The target was the fungal large ribosomal subunit protein uL11m.

Target sequence: MASTRTTIIKLIVPAGKATPTPPIGPALGARGLKSIDFCKEFNARTAGWMPNTPVPCKITVTPQRTFTFTIHTPPTSWLISKTLDLEKGSSSPLHDIKGQLSLKHIYEIAKLKSTDPSLQGIELLSLCKSVIGTAKSMGVKVVP

Starting minibinder: DEEYEKEYEKMSLEELKKLYLWIYQKMEMYELFAEERDEEDEEEEFELWIMAKIIRKVILKKQ

Co-folded model of the target and the binder:
Amino acid sequence: MASTRTTIIKLIVPAGKATPTPPIGPALGARGLKSIDFCKEFNARTAGWMPNTPVPCKITVTPQRTFTFTIHTPPTSWLISKTLDLEKGSSSPLHDIKGQLSLKHIYEIAKLKSTDPSLQGIELLSLCKSVIGTAKSMGVKVVP
Amino acid sequence: DEEYEKEYEKMSLEELKKLYLWIYQKMEMYELFAEERDEEDEEEEFELWIMAKIIRKVILKKQ
Repeated sequence: MASTRTTIIKLIVPAGKATPTPPIGPALGARGLKSIDFCKEFNARTAGWMPNTPVPCKITVTPQRTFTFTIHTPPTSWLISKTLDLEKGSSSPLHDIKGQLSLKHIYEIAKLKSTDPSLQGIELLSLCKSVIGTAKSMGVKVVP
Repeated sequence: DEEYEKEYEKMSLEELKKLYLWIYQKMEMYELFAEERDEEDEEEEFELWIMAKIIRKVILKKQ
């Protein structure tokens, strides 16, 4: 008596660089799926993206061992870190968590996030507040 | 917890900052997929929050 339920696998996958290694291989293999099939399709769909961009991916697995997936916008925390890196020209963005982020940058990140299929219908002001909250949690100062 | 703090104090500042960012990326993913959140996701999300708090504390001590 195998499970008759659909299963949702939630992963962050590097754009254009999905491979059957952990965490992708074990996560899909546990469900009887061929991880290489997912990697091929994911890489094809993200081929135009900046390589190694973290992509939240929701994989829906049927009881018949088939799958579909959705691709989402990069995490707000990654976008904040990337913006700080570009403003400073740093080669090691993760080493500089205590940067500053203007309200203009907050707005642009929120605008990008508004295109996410999981965030449709959320007001831009609410997305801005969310981005500000994430920045503060990371120790990033928000300035006018 | 004390166990996380002991482990993190052994790590370099650079390693801690990378782990901190990764933790926030994961937490944001669970928030994004909140409609599909299950009990295992809630448990992992809570643990990630604890880890983030402790890592931030250790990073501030090392700076």

All structures and binding effects were computed, not measured, and may be mistaken.

## Round 1: F33Y/E36R

In the starting binder, the first parent, F33 lay against target K10, P56, C57, K58 and H72. Binder E36 touched target I8, formed a salt bridge with K58 and hydrogen-bonded through its backbone to K10. F33Y/E36R scored below the parent and gave no reliable pose. Arginine may have repelled target K58, though the tyrosine could also have contributed.

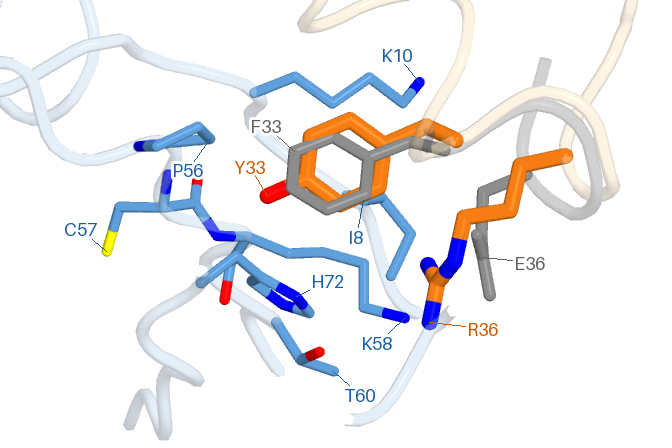
F33Y/E36R overlaid on the parent's pose near target K10, K58 and H72, with old side chains gray, new ones orange and target residues blue. Only one of the repeated predictions is pictured each time, with dashes for its possible hydrogen bonds; the text goes by what most predictions agree on, which may be fewer bonds.

## Round 2: Y24N/E28D

Binder Y24 hydrogen-bonded to the backbone of target S137, while E28 touched target P75, bonded to T76 and S77, and paired with K113. Y24N/E28D was predicted to improve binding and became the parent. The N24 backbone and D28 both hydrogen-bonded to target S77, while the K113 salt bridge and the S137 bonds, including one from binder Y20, disappeared. The shorter side chains may have let the binder's second helix settle against S77.

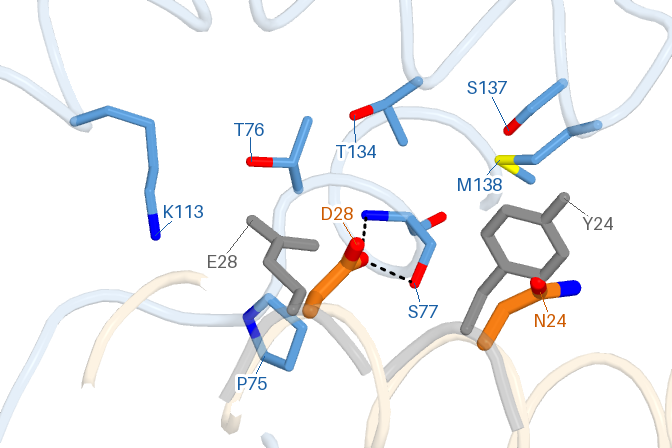
Y24N/E28D beside target P75, T76, S77, K113 and S137.

## Round 3: K26Q/M29L

Binder K26 touched target I12, and M29 lay along the target strand at K10, L11 and I12. With K26Q/M29L, predicted affinity decreased sharply. No dependable pose emerged to show whether the lost charge or the branched leucine mattered more.

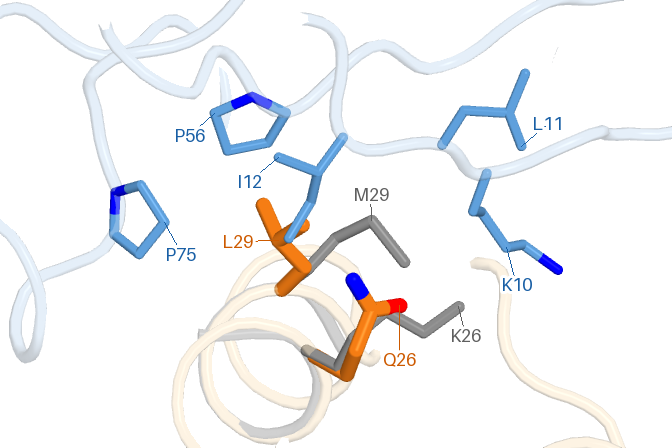
K26Q/M29L superimposed on the parent's pose by target K10, L11 and I12.

## Round 4: E31D/L32A

Binder E31 only grazed target S130, whereas L32 nestled among target P56, H72, D116, S118 and L119. E31D/L32A scored far below the parent and could not be placed reliably. Alanine was probably too small for the leucine's space, although neither replacement was tested alone.

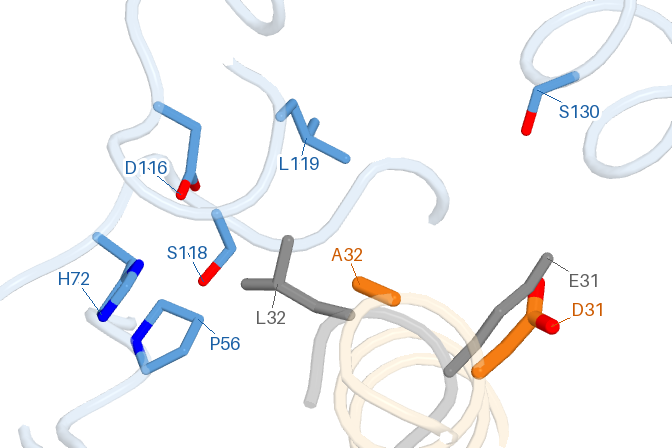
E31D/L32A overlaid on the parent's pose near target P56, H72, L119 and S130.

## Round 5: Q25M/E36D

Binder Q25 rested on target P75 and W78, its backbone bonded to S77, and E36 paired with target K58. Q25M/E36D was predicted to boost binding and was carried forward. M25 kept the glutamine's contacts and added target P54, while D36 retained the salt bridge. Binder L21 also reached target W78, and L60 reached target I97. Methionine plausibly suited the nonpolar proline and tryptophan rings better than an amide did, but D36 may have shared the credit.

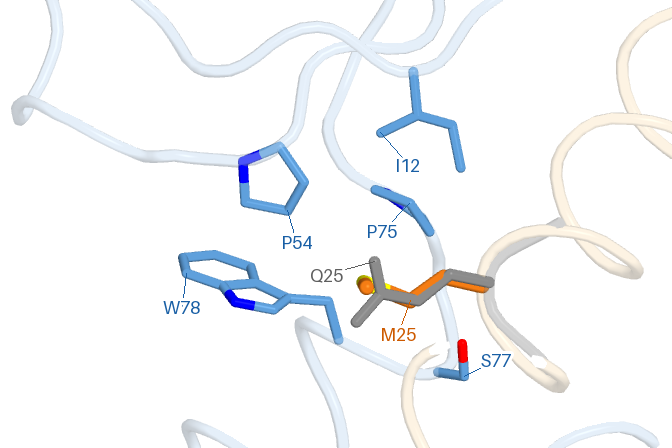
Q25M beside target P54, P75, S77 and W78.

## Round 6: Y20F/E47Q

Binder Y20 skimmed target S137 and M138, and E47, on the binder's third helix, had no lasting contact. Predicted affinity increased with Y20F/E47Q, making it the new parent. F20 settled against target M138, while binder L60 left target I97. Shedding a hydroxyl that no longer bonded to the target may have favored nonpolar packing, though the charge removed at 47 could also have mattered.

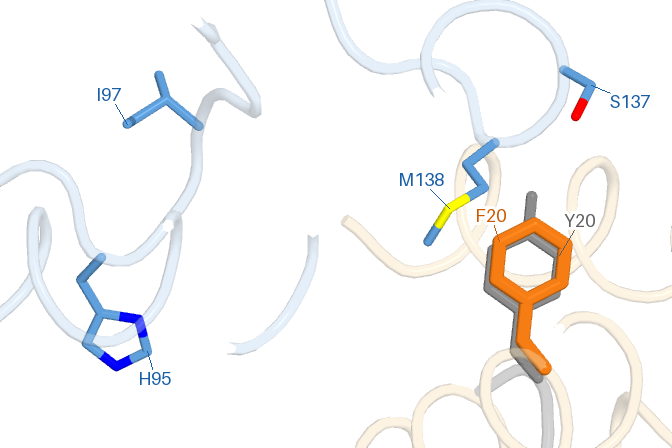
Y20F near target I97, S137 and M138.

## Round 7: E5D/Y8F

E5 and Y8, on the binder's first helix, made no persistent target contact. E5D/Y8F scored about level with the parent, which was retained. The new residues also stayed clear of the target, probably explaining the indifference.

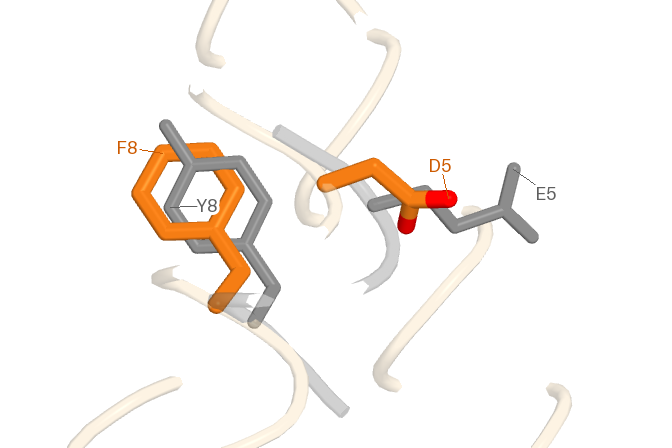
E5D/Y8F, with no target residue near enough to draw.

## Round 8: M25K/D41Q

Binder M25 covered target P54, P75 and W78, and D41 formed a salt bridge with target K10. M25K/D41Q was predicted to impair binding severely, and no trustworthy pose resulted. Placing a charge against nonpolar rings and removing the lysine's acidic partner could each have been costly.

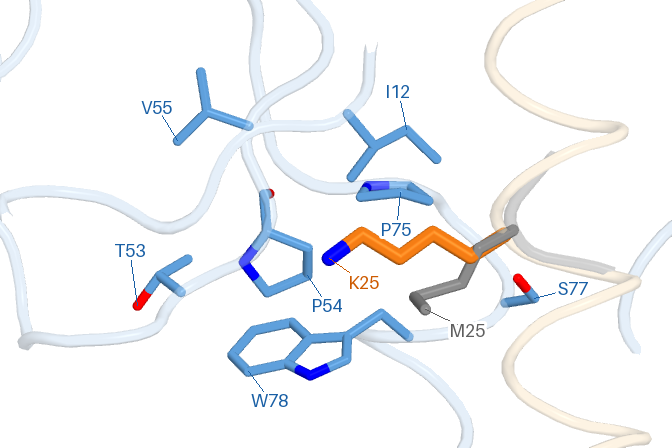
M25K superimposed on the parent's pose near target P54, P75 and W78.

## Round 9: L32Q/F33Y

Binder L32 and F33 shared target P56 and H72, with L32 also reaching the target loop from D116 to L119. L32Q/F33Y was predicted to bind far more weakly. Q32 hydrogen-bonded to target D116 and S118, and Y33 to target H72, but both left P56. Binder D28 also lost target P75 and a bond to the T76 backbone. The new hydrogen bonds apparently could not repay the lost nonpolar packing.

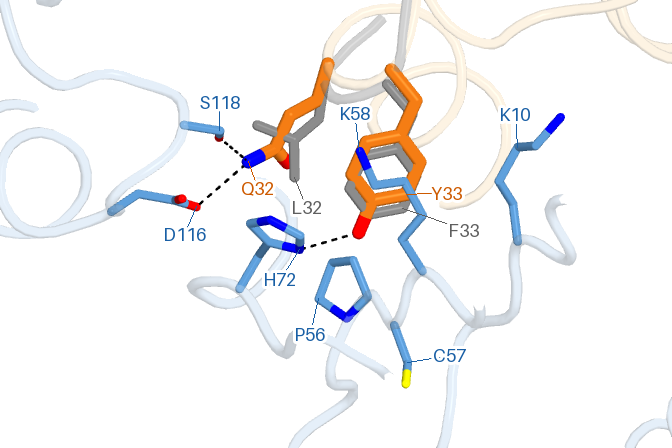
L32Q/F33Y among target P56, H72, D116 and S118.

## Round 10: F33L/D36E

Binder F33 spanned target K10, P56 to K58, and H72, while D36 paired with target K58. F33L/D36E scored far below the parent, leaving the pose uncertain. Since earlier parents had accommodated glutamate at 36, losing the broad aromatic ring seemed the likelier main cause.

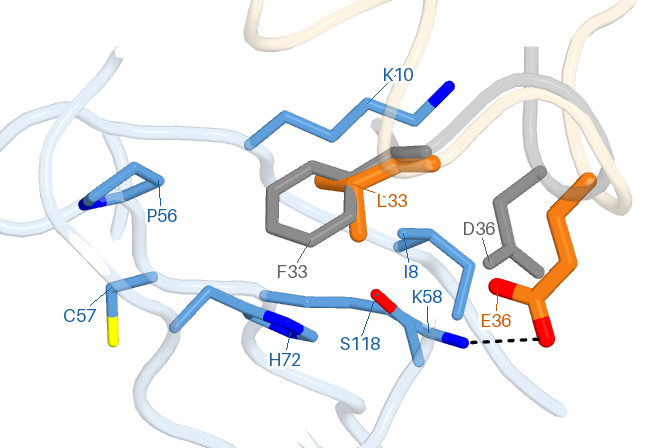
F33L/D36E near target I8, K10, P56, K58 and H72.

## Round 11: L21Q/L32I

Binder L21 leaned on the target helix at S77, W78 and S81, and L32 bridged target P56, H72 and the D116 loop. L21Q/L32I was predicted to diminish binding greatly. Q21 traded its packing for a hydrogen bond to target S81, and I32 kept only target P56 and H72. Binder D28 and E31 gained contacts with target T76 and S130, respectively. Both leucine sites lost packing, with isoleucine perhaps branching too near the backbone to reach the loop.

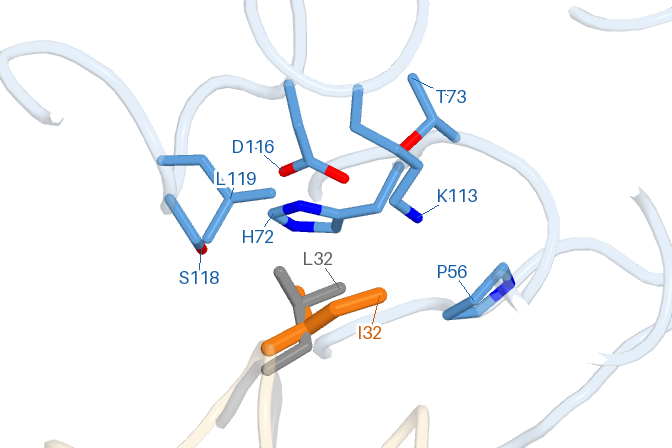
L32I among target P56, H72, D116, S118 and L119.

## Round 12: M29L/R37L

Binder M29 lay along target K10 to I12, and R37, in a binder loop, brushed target K10. M29L/R37L left predicted affinity essentially unchanged and was not kept. L29 preserved the strand contacts and added target P56, while L37 remained peripheral. Leucine thus appeared an adequate nonpolar substitute here, casting some suspicion on K26Q in round 3, although that parent differed.

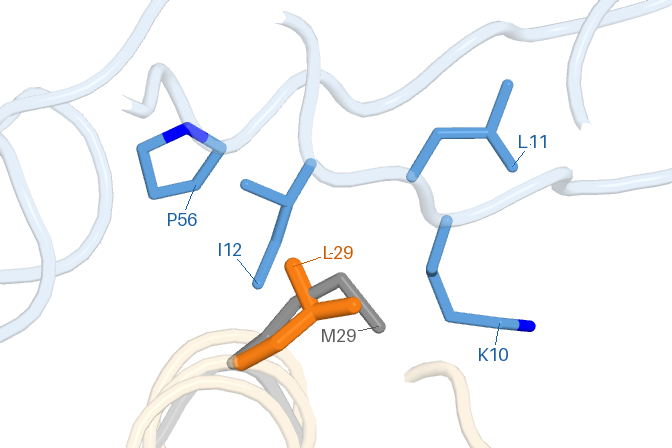
M29L against target K10, L11, I12 and P56.

## Round 13: Y30F/R56H

Binder Y30 had no stable target contact, and R56 lightly touched target S137, M138 and G139. Y30F/R56H scored much like the parent, which stayed. F30 remained off the interface and H56 only grazed target M138 and G139, suggesting that neither position contributed much.

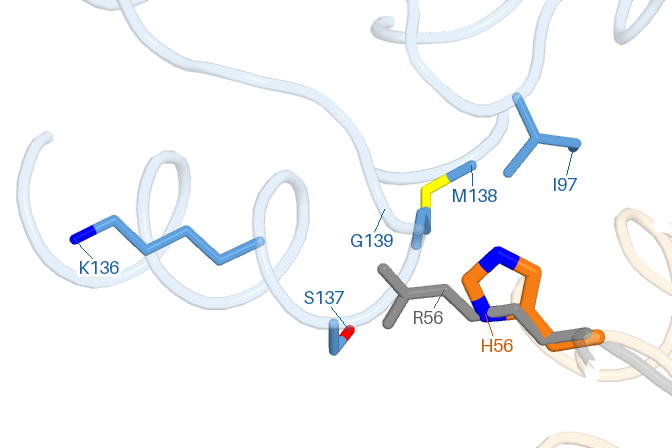
R56H near target S137, M138 and G139.

## Round 14: M29D/F33Y

Binder M29 and F33 covered target strand residues K10 to I12 and P56 to K58. Predicted affinity decreased steeply with M29D/F33Y, and no convincing pose was found. Burying an aspartate was probably unfavorable. Every variant containing Y33 also fared poorly, though always alongside another replacement.

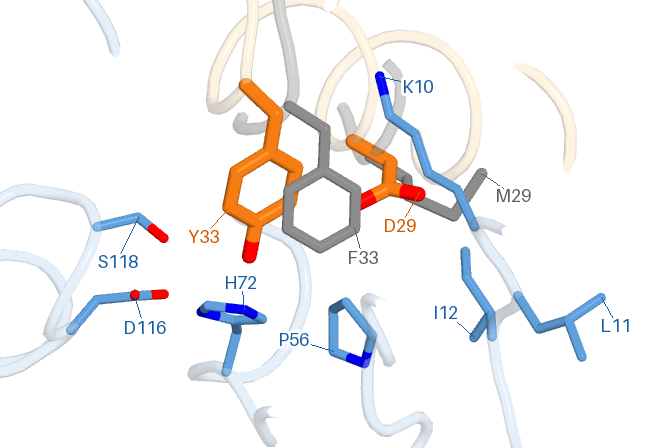
M29D/F33Y near target K10, I12, P56 and H72.

## Round 15: M29F/D41F

Binder M29 and D41 both met target K10, one by packing and the other by charge. M29F/D41F was predicted to bind much more weakly and lacked a reliable pose. A rigid ring may have crowded the target strand, and F41 could not supply a salt bridge.

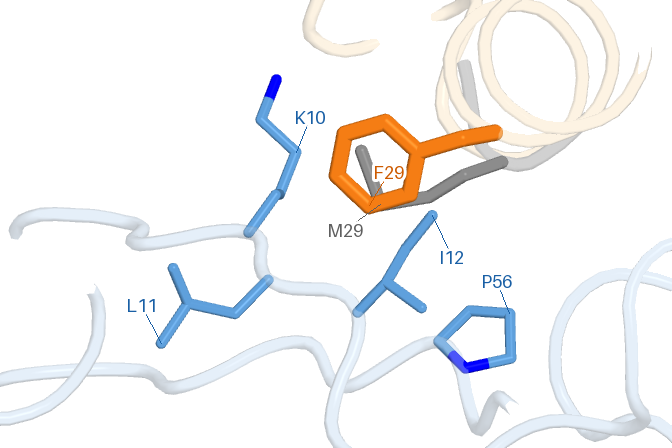
M29F beside target K10, L11, I12 and P56.

## Round 16: E31Y/D41W

Binder E31 sat at the edge of target S130, while D41 paired with target K10. E31Y/D41W scored below the parent. Y31 stayed marginal, and W41 lay against the lysine. Binder K17 and F20 gained contacts around target H95, but binder D36 lost its packing against target K58. The missing salt bridge at 41 was a plausible cause.

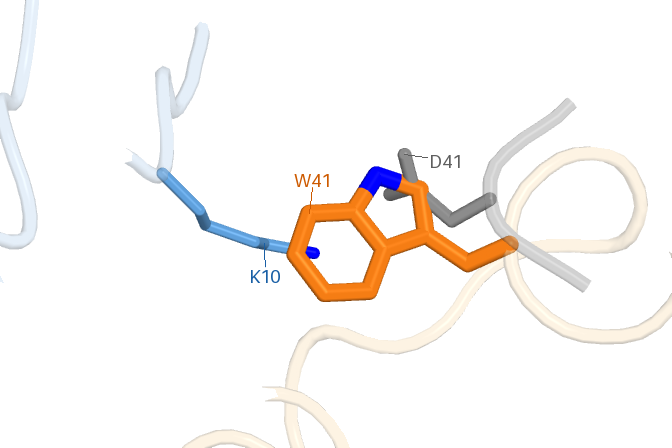
D41W beside target K10.

## Round 17: E44D/F46L

Neither E44 nor F46, on the binder's third helix, consistently touched the target. E44D/F46L made no appreciable difference to predicted binding, and the parent stood. The new side chains likewise found no partner, as expected away from the interface.

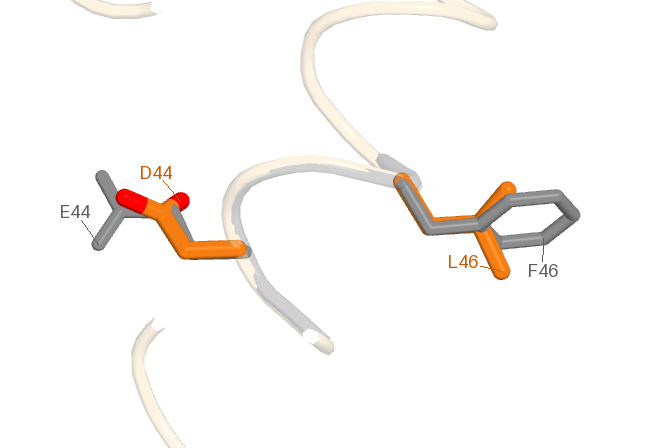
E44D/F46L, with no target residue within drawing range.

## Round 18: D28E/L32F

Binder D28 touched target P75 and hydrogen-bonded to the T76 and S77 backbone and the S77 side chain. Binder L32 sat between target P56, H72 and the D116 loop. D28E/L32F was predicted to impair binding markedly. E28 kept the hydrogen bonds, but F32 lost target P56 and D116, and binder D36 no longer rested against target K58. The larger side chains may have shifted the binder helix.

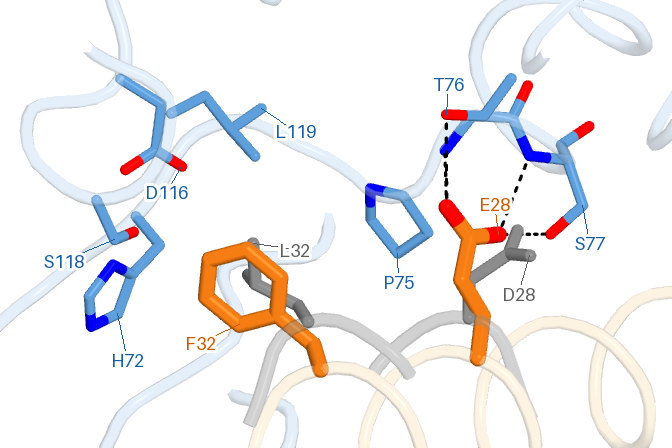
D28E/L32F near target H72, T76, S77, S118 and L119.

## Round 19: D28E/M29L

Binder D28 held the start of the target helix at T76 and S77, and M29 covered target K10 to I12. D28E/M29L scored far below the parent. Both new residues kept those partners, but binder M25, L32 and D36 lost contacts with target S77, D116 and K58, respectively. Because M29L had been tolerated in round 12, glutamate's extra length was the likelier cause, perhaps displacing its neighbors.

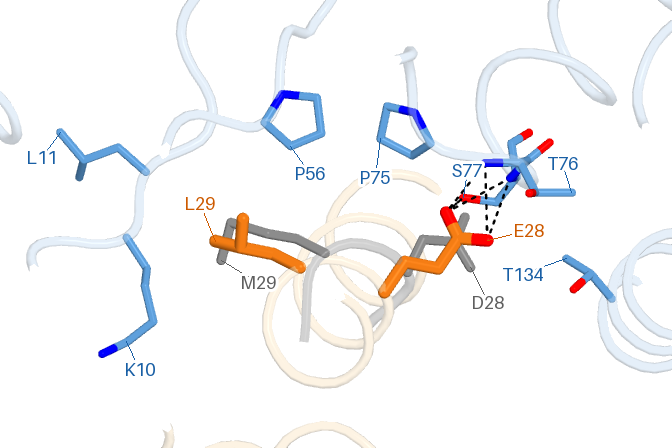
D28E/M29L beside target K10, L11, P75, T76 and S77.

## The final design

The best design came from round 6. It carried Y20F/Y24N/Q25M/E28D/E36D/E47Q and scored far above the start, with a confidently modelled interface.

Final sequence: DEEYEKEYEKMSLEELKKLFLWINMKMDMYELFAEDRDEEDEEEEFQLWIMAKIIRKVILKKQ

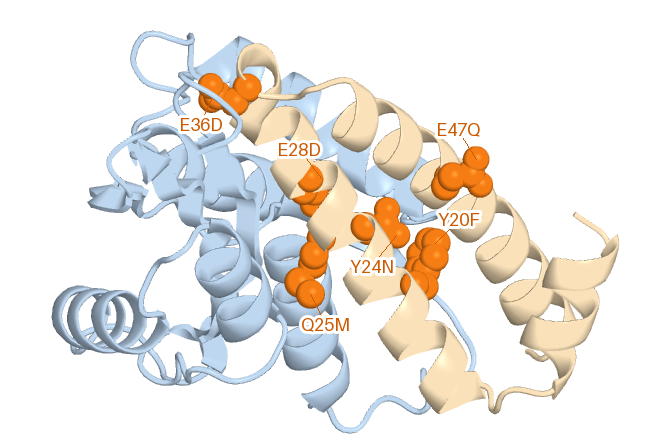
The final complex, with the target pale blue, the binder pale orange and side chains changed from the start as orange spheres.

The predictions favored a nonpolar face on the binder's second helix: F20 against target M138, L21 and M25 around target W78, methionine or leucine at 29 along target K10 to I12, and L32 and F33 over target P56 and H72. Shape seemed especially important at 32 and 33, where every variant scored lower.

Around that face, they favored short polar binder residues: N24 and D28 at target S77, D36 opposite target K58, and D41 opposite target K10. They argued against charges at binder positions 25 and 29, a ring at 29, glutamate at 28, removing the acids at 36 or 41, and trading leucine packing for hydrogen bonds. Since replacements always came in pairs, each single-position preference remained an inference.